Substitutions in a nanobody against an EfeO-type cupredoxin-like domain

A loop methionine was the most distinctive residue of this site, a flexible, oily side chain on a surface otherwise rich in charged groups. The target was an EfeO-type cupredoxin-like domain-containing protein from Actinomycetes, and the binder was a 121-residue nanobody (VHH). Nothing here was measured: every structure and outcome is a prediction.

Target sequence: MTLRMSQPMAAALLAAGALAALTGCAEKSQSGDSKSGAIAVEATDDACKLSRTSAKAGPIAFKVSNQGSKITEFYLYGPDRKVVSEVEGIGPGTSRTMSVKVSEPGAYATACKPGMVGDGIRGKFTVTAKQHG

Starting nanobody: QVQLVESGGGLVQPGGSLRLSCAASGFTISSYSMTWVRQAPGKGPEWIATIHKDGDTHYADSTKGRFTISRDNAKNTLYLQMTSLKPEDTALYYCARFMGGSLSEDSGAYRGPGTQVTVSS

This is the structural model for those sequences.
Amino acid sequence: MTLRMSQPMAAALLAAGALAALTGCAEKSQSGDSKSGAIAVEATDDACKLSRTSAKAGPIAFKVSNQGSKITEFYLYGPDRKVVSEVEGIGPGTSRTMSVKVSEPGAYATACKPGMVGDGIRGKFTVTAKQHG
Amino acid sequence: QVQLVESGGGLVQPGGSLRLSCAASGFTISSYSMTWVRQAPGKGPEWIATIHKDGDTHYADSTKGRFTISRDNAKNTLYLQMTSLKPEDTALYYCARFMGGSLSEDSGAYRGPGTQVTVSS
């Protein structure tokens, strides 16, 4: 009984007026410091914001919260541009923690990949040496 | 070769139930996060549910409480149990597996051809 109507929806996306005035209600901004807790990743359809962009070598955790409208993924790439770790299948309004042990300091990269296509939204991530000792 | 084939769709009355299946071949479904997506005519894809490698599950708000994602690893098959169906659930439903990739490659997903669900009185 479903009629198949192939319609180019004119409801394109005039959603340009994203009210930035949003919900600043419940935000737990945690200022980045030398704390070794999980790094918050706030993923949207067009942004991939990390609460800090560096960490010491060793165990690193990323808590990825998808605040967009598209399913997304989160990747950590090593200095050799290969995947070090990933979590995928993160639906709108949900979160996942990616835990990874990183032994080599260097210039890493992160990416959120909303929509299951494309190169994603990339960022630099620095892994520094463990405390000397 | 990776293949996903959905089945179980059909015509159902509002309030009814359907169980969709997604038979996977060419890979082991428990090694990947698996996702159900639907697409209604003239609309973009809408995420429905994900079951992760560790068995954790998540659902879209529009279907939470009515749809259940599950898998049978021995049969290499993903399921979507749908209950309390509404006309708004009418769509082509397909399963997907993420491909992953390096920084220099596009990421994407394998998808099946889908199975039509039509909810109408």

Numbering runs sequentially along each chain and follows no antibody scheme. In the starting model, the nanobody's CDR3 lay against that methionine, target M116. Framework W47 rested on target I71, G91 and P92, while CDR2 residues D54 and D56 formed salt bridges with target R96. Each variant was built on the current lead, initially the starting nanobody, and compared with it.

1. Predicted engagement of the target by the F98K variant waned sharply. Binder F98, in CDR3, had nestled against target I71, E73, E88, G89 and M116. Lysine might seem a natural partner for the glutamates, but it gives up the broad ring that can cover isoleucine and methionine. No reliable pose emerged, so lost packing is only an inference.

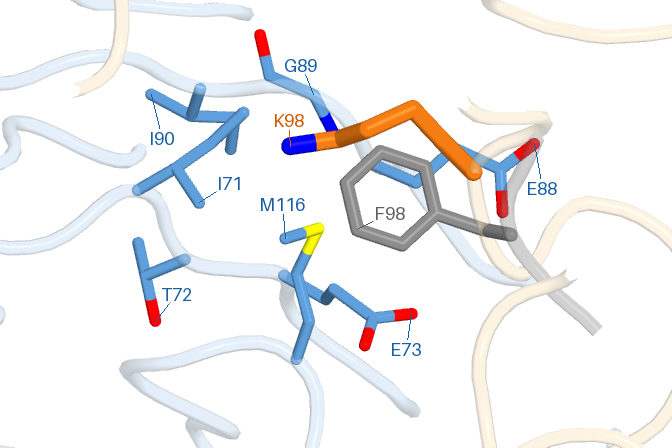
F98K laid onto the earlier design's pose, with the old side chain in gray, the new one in orange and target residues, including I71, E73, E88 and M116, in blue. These views use one predicted model apiece and draw its polar contacts as dashes; the text goes by what most predictions agree on, which may be fewer bonds.

2. The F98R variant was predicted to be a far worse binder than the current lead. Arginine has a flat tip, but that tip is charged and sits on a long, mobile chain. The complex could not be modelled with confidence. Presumably any attraction to target E73 and E88 failed to repay the loss of phenylalanine's nonpolar contacts.

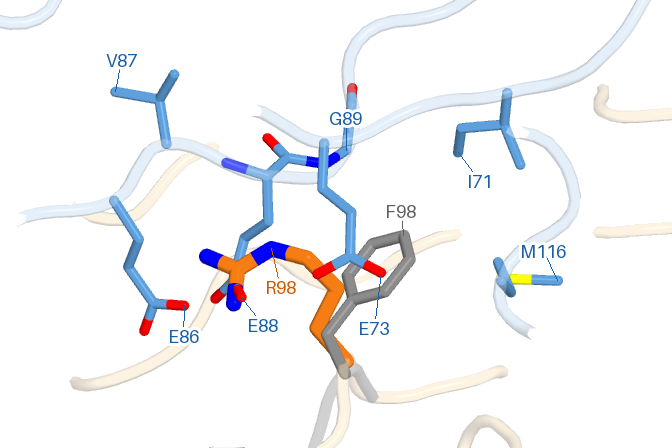
F98R laid onto the earlier design's pose, near target I71, E73, E86, E88 and M116.

3. Following L103V, predicted binding was reduced. This CDR3 leucine had leaned on target Y77, R81 and R122, and its backbone had hydrogen-bonded to R122 and to the backbone of R81. Valine is shorter and branches closer to the main chain, so it may have lacked the reach, although there was no trustworthy pose to check.

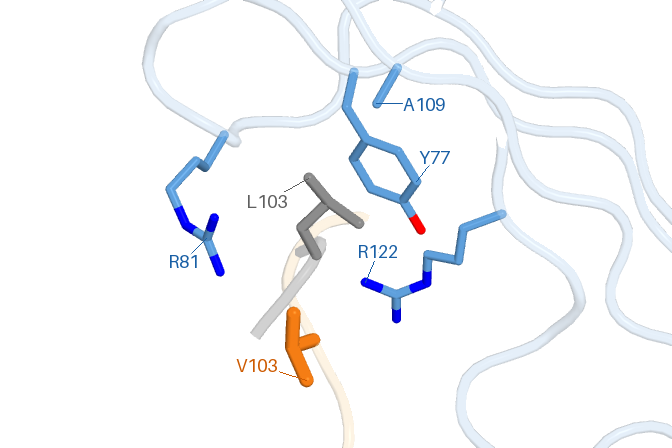
L103V laid onto the earlier design's pose, with target Y77, R81, A109 and R122.

4. Modelled engagement by the F98L variant fell steeply. Leucine kept the position hydrophobic, yet the nanobody no longer had a well-defined placement. This suggested that the patch between target I71, E88 and M116 called for the size or flatness of a ring as well as a greasy surface.

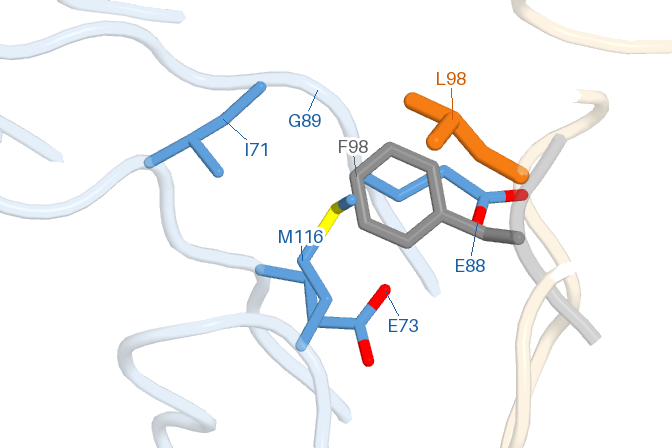
F98L with target I71, E73, E88, G89 and M116.

5. The G101P variant was a worse predicted binder than the current lead. Binder G101, in CDR3, had only grazed target Y75, Y77 and V83, so its contacts explained little, and the variant's pose was uncertain. Proline restricts the backbone and removes an amide hydrogen, either of which could have disturbed the loop.

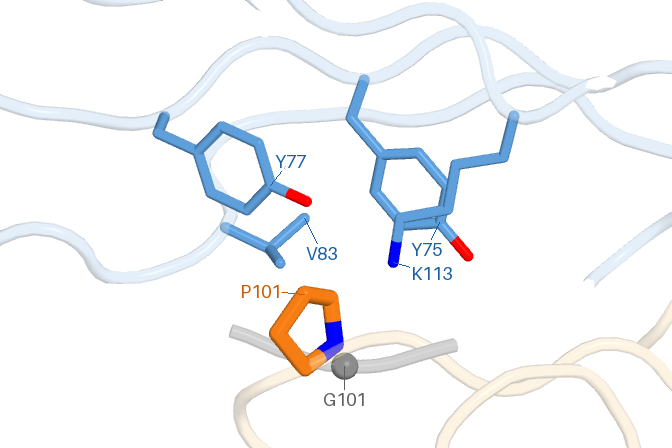
G101P beside target Y75, Y77, V83 and K113.

6. Following F98N, computed binding was greatly reduced. A small polar amide seemed a poor replacement for a ring spanning target I71 and M116, even with glutamates nearby as possible hydrogen-bond partners. No dependable pose was available to confirm that, and the starting nanobody remained the current lead.

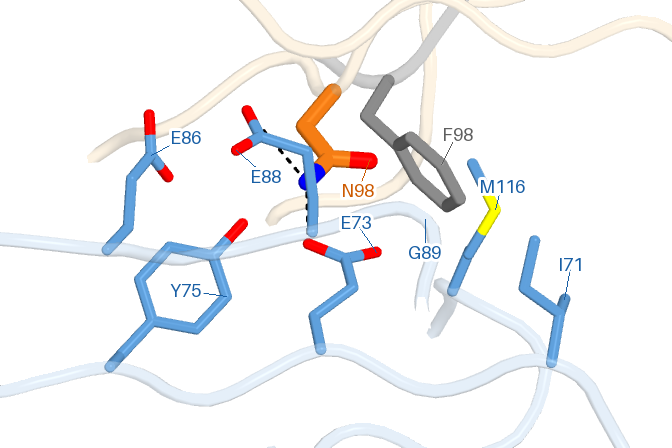
F98N among target I71, E73, Y75, E86, E88, G89 and M116.

7. Predicted engagement by the G100R variant intensified greatly. Glycine at this CDR3 position had merely brushed target Y75 and E86. Arginine lay along E86 and formed salt bridges with E86 and E88, probably exploiting an acidic patch that glycine could not use. Binder M99 also gained a backbone hydrogen bond to target Y75, and binder S104 a hydrogen bond to target R81. G100R was carried forward.

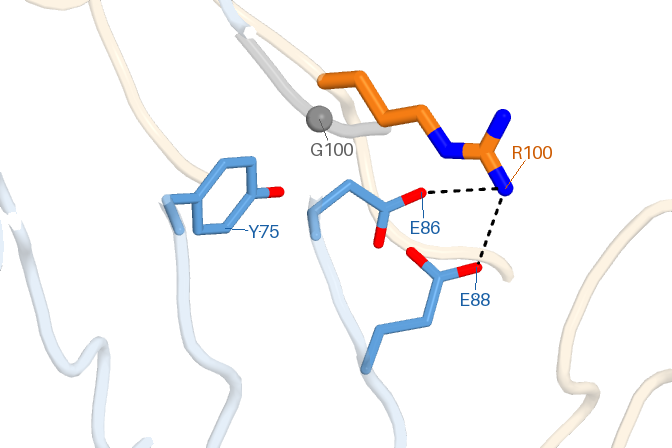
G100R with target Y75, E86 and E88.

8. The F98H variant was expected to bind worse than the current lead. Histidine stayed against target E73 and E88 and hydrogen-bonded to E86, but gave up the packing with I71, G89 and M116. The bond from binder M99 to target Y75 disappeared, as did the salt bridge from binder R100 to target E88. A smaller, polar ring apparently served only the acidic side of the patch.

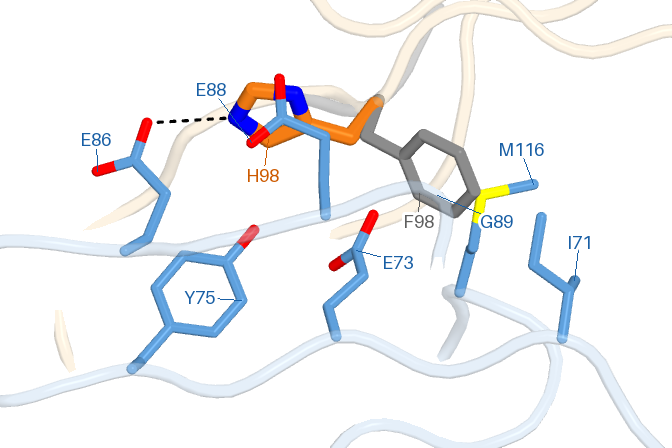
F98H surrounded by target residues including I71, E73, E86, E88 and M116.

9. Following L103E, predicted binding dropped a long way. Glutamate made no lasting contact with the target, so the leucine's packing and backbone hydrogen bonds were gone, along with the bond from binder S104 to target R81. Although target R81 and R122 are positively charged, this spot beside Y77 seemed to reward nonpolar packing more than an opposite charge.

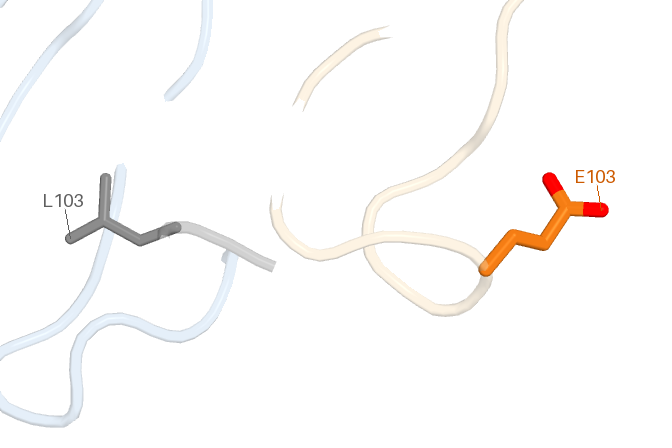
L103E, with the old binder laid onto the new pose.

10. Computed engagement by the T35N variant waned. Binder T35, in CDR1, had sat against target I71, whereas asparagine only skimmed I71, G89 and M116. Binder F98 also exchanged its contact with target G89 for one with T72. Threonine's methyl group probably suited the isoleucine better than an amide did.

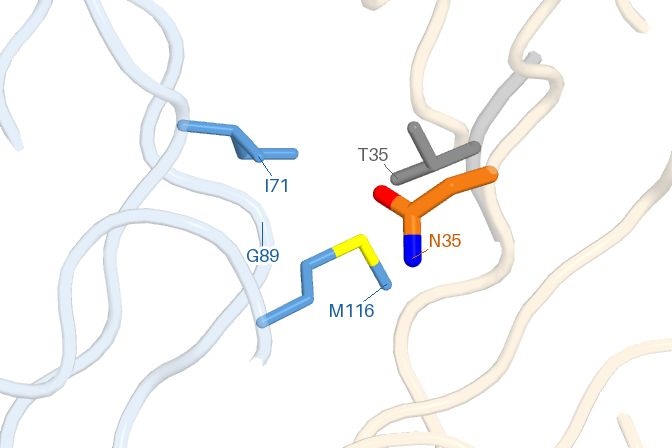
T35N near target I71, G89 and M116.

11. The S104D variant was a better predicted binder than the current lead. Serine at this CDR3 position had hydrogen-bonded to target R81, while aspartate packed against that arginine and formed a salt bridge with it. The gain plausibly came from adding a complementary charge where a polar contact already existed, with binder L103 left in place. S104D joined G100R in the current lead.

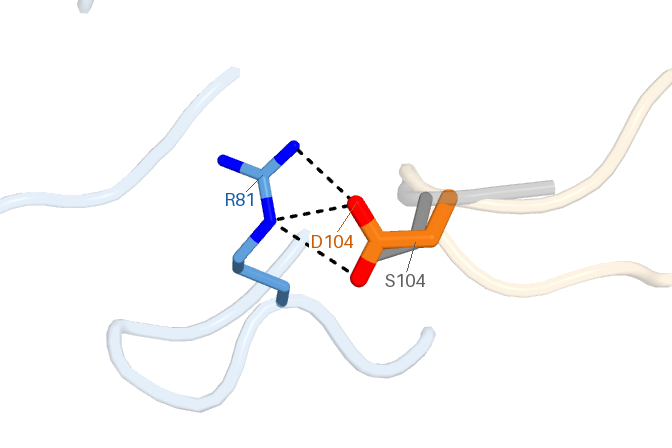
S104D with target R81.

12. Following A96G, modelled binding was much reduced. Binder A96, at the base of CDR3, had made only glancing contact with target M116, and glycine kept no stable contact. A hydrogen bond that binder S107 had by then formed with the backbone of target G118 was also lost. These changes hardly explained so large a drop, but glycine may have loosened the footing of the loop.

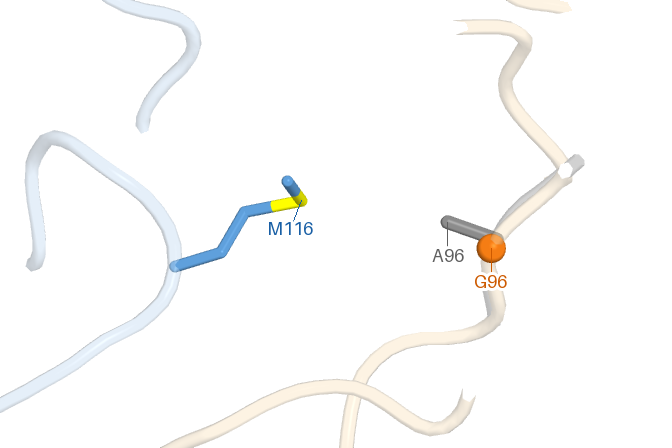
A96G with target M116.

13. Predicted engagement by the R100Y variant weakened severely. Tyrosine still rested on target E86, but the salt bridges to E86 and E88 were gone. Since a large side chain alone did not suffice, arginine's advantage over both glycine and tyrosine most likely lay in its positive charge.

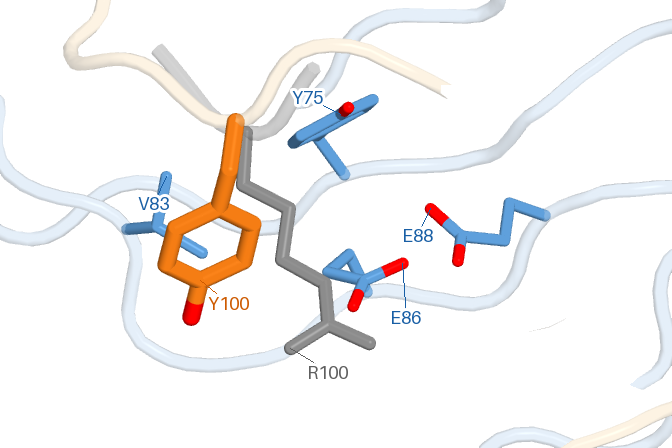
R100Y beside target Y75, V83, E86 and E88.

14. The S107Y variant was predicted to be about as good a binder as the current lead. This CDR3 serine had touched target K113 and hydrogen-bonded to the backbone of G118. Tyrosine spread over K113 and the loop from M116 to G120, bonding instead to the backbones of P114 and V117. Binder R100 gained packing with target E88, and binder A109 a backbone bond with target M116. The added contacts may merely have offset the lost G118 bonds, and serine was retained.

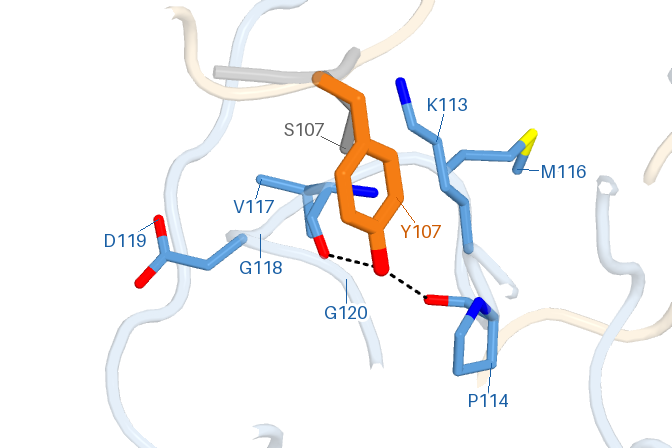
S107Y with target K113, P114 and M116 through G120.

15. Following H58D, predicted binding was enhanced. In CDR2, aspartate lay against target T94 just as histidine had, and elsewhere binder R100 gained packing with target E88. The local contacts did not explain the improvement. A negative charge near target R96 may have helped at longer range, although binder D58 formed no salt bridge. H58D was carried forward with G100R and S104D.

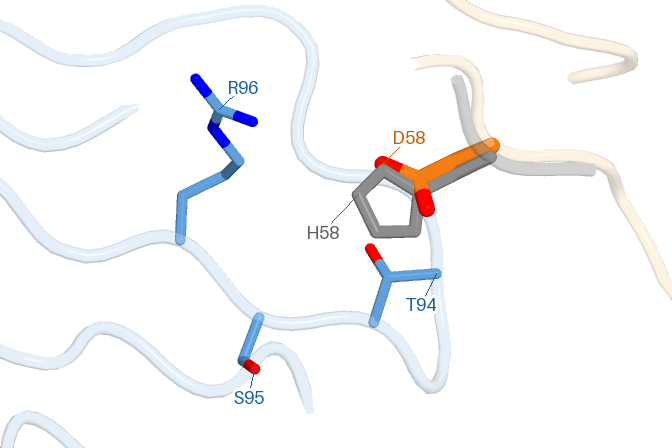
H58D near target T94, S95 and R96.

16. With F98L made again, now on the updated lead, modelled engagement waned sharply. Leucine contacted target E73, Y75 and E88 but left I71, G89 and M116. The backbones of binder L98 and S33 gained hydrogen bonds to target E88, while binder R100 lost its packing and salt bridge there, and binder M99 lost its bond to target Y75. Phenylalanine thus appeared both to cover the nonpolar patch and to position its neighbours.

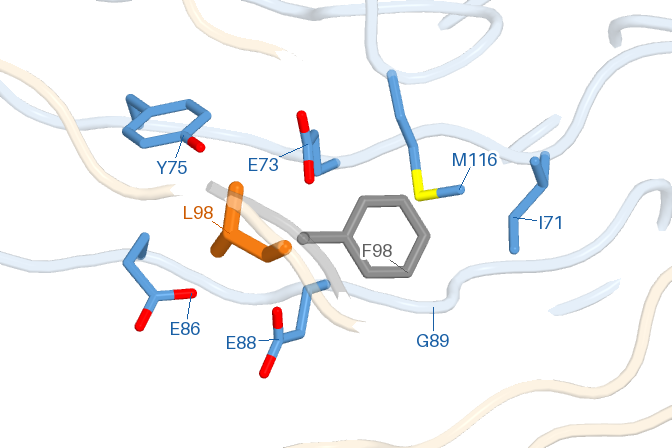
F98L among target I71, E73, Y75, E86, E88, G89 and M116.

17. The M99L variant was expected to bind about as well as the current lead. This CDR3 residue hydrogen-bonded to target Y75 through its backbone in both versions, which probably explained the tolerance. Binder L103, D106 and S107 gained packing with target A109, G118 and M116 respectively, while binder D104 lost its packing with target R81. Methionine was kept.

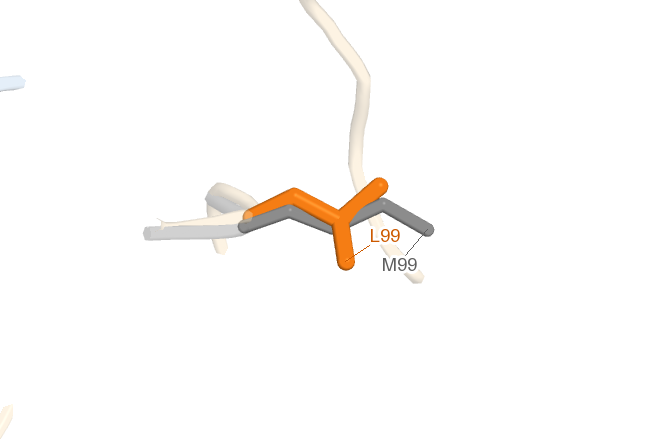
M99L, with the old binder laid onto the new pose.

18. Following L103G, computed binding was reduced. Glycine stayed only loosely in touch with target Y77, R81 and R122, and binder R100 lost its packing with target E88. The backbone hydrogen bonds at binder position 103 vanished too, although glycine is chemically able to make them. Leucine's side chain may therefore have held that stretch of main chain against the target.

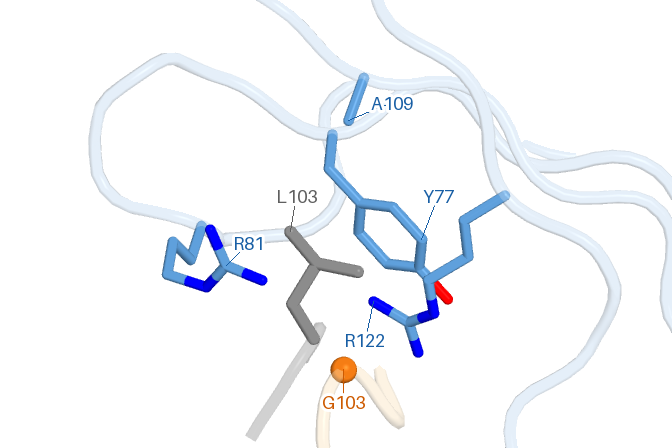
L103G with target Y77, R81, A109 and R122.

The best design overall carried G100R, S104D and H58D, and was predicted to bind far better than the starting nanobody. Its interface was modelled with confidence and also included a salt bridge from binder K53 to target E86, which could not be assigned to any one substitution.

Final nanobody: QVQLVESGGGLVQPGGSLRLSCAASGFTISSYSMTWVRQAPGKGPEWIATIHKDGDTDYADSTKGRFTISRDNAKNTLYLQMTSLKPEDTALYYCARFMRGSLDEDSGAYRGPGTQVTVSS

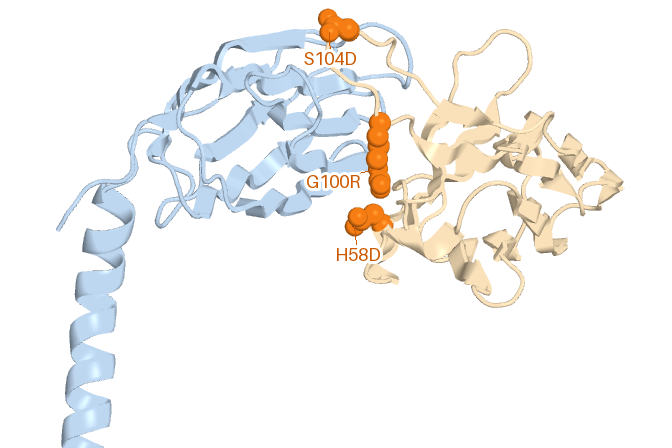
The whole final complex, with the target in pale blue, the binder in pale orange and the side chains that differ from the start as orange spheres.

For this target, the predictions favored an interface carried by binder CDR3 positions 98, 100 and 103. Position 98 did best with phenylalanine, reaching across to target I71 and M116. Position 100 called for arginine facing target E86 and E88, and position 103 for leucine against target Y77, R81 and R122. In support, the models preferred aspartate at binder position 104 to pair with target R81, aspartate at binder position 58, and threonine at binder position 35 beside target I71. Binder W47, D54 and D56 kept their contacts in the final design but were never varied.

The predictions disfavored charged, polar or aliphatic replacements for binder F98, shorter or acidic ones for L103, and tyrosine in place of R100. They also disfavored glycine at binder position 96 and proline at 101, where loop shape probably mattered more than contact. Leucine at 99 and tyrosine at 107 were tolerated without clear benefit. Complementary charge improved predicted binding when it was added beside the hydrophobic anchors, and weakened it when it replaced them.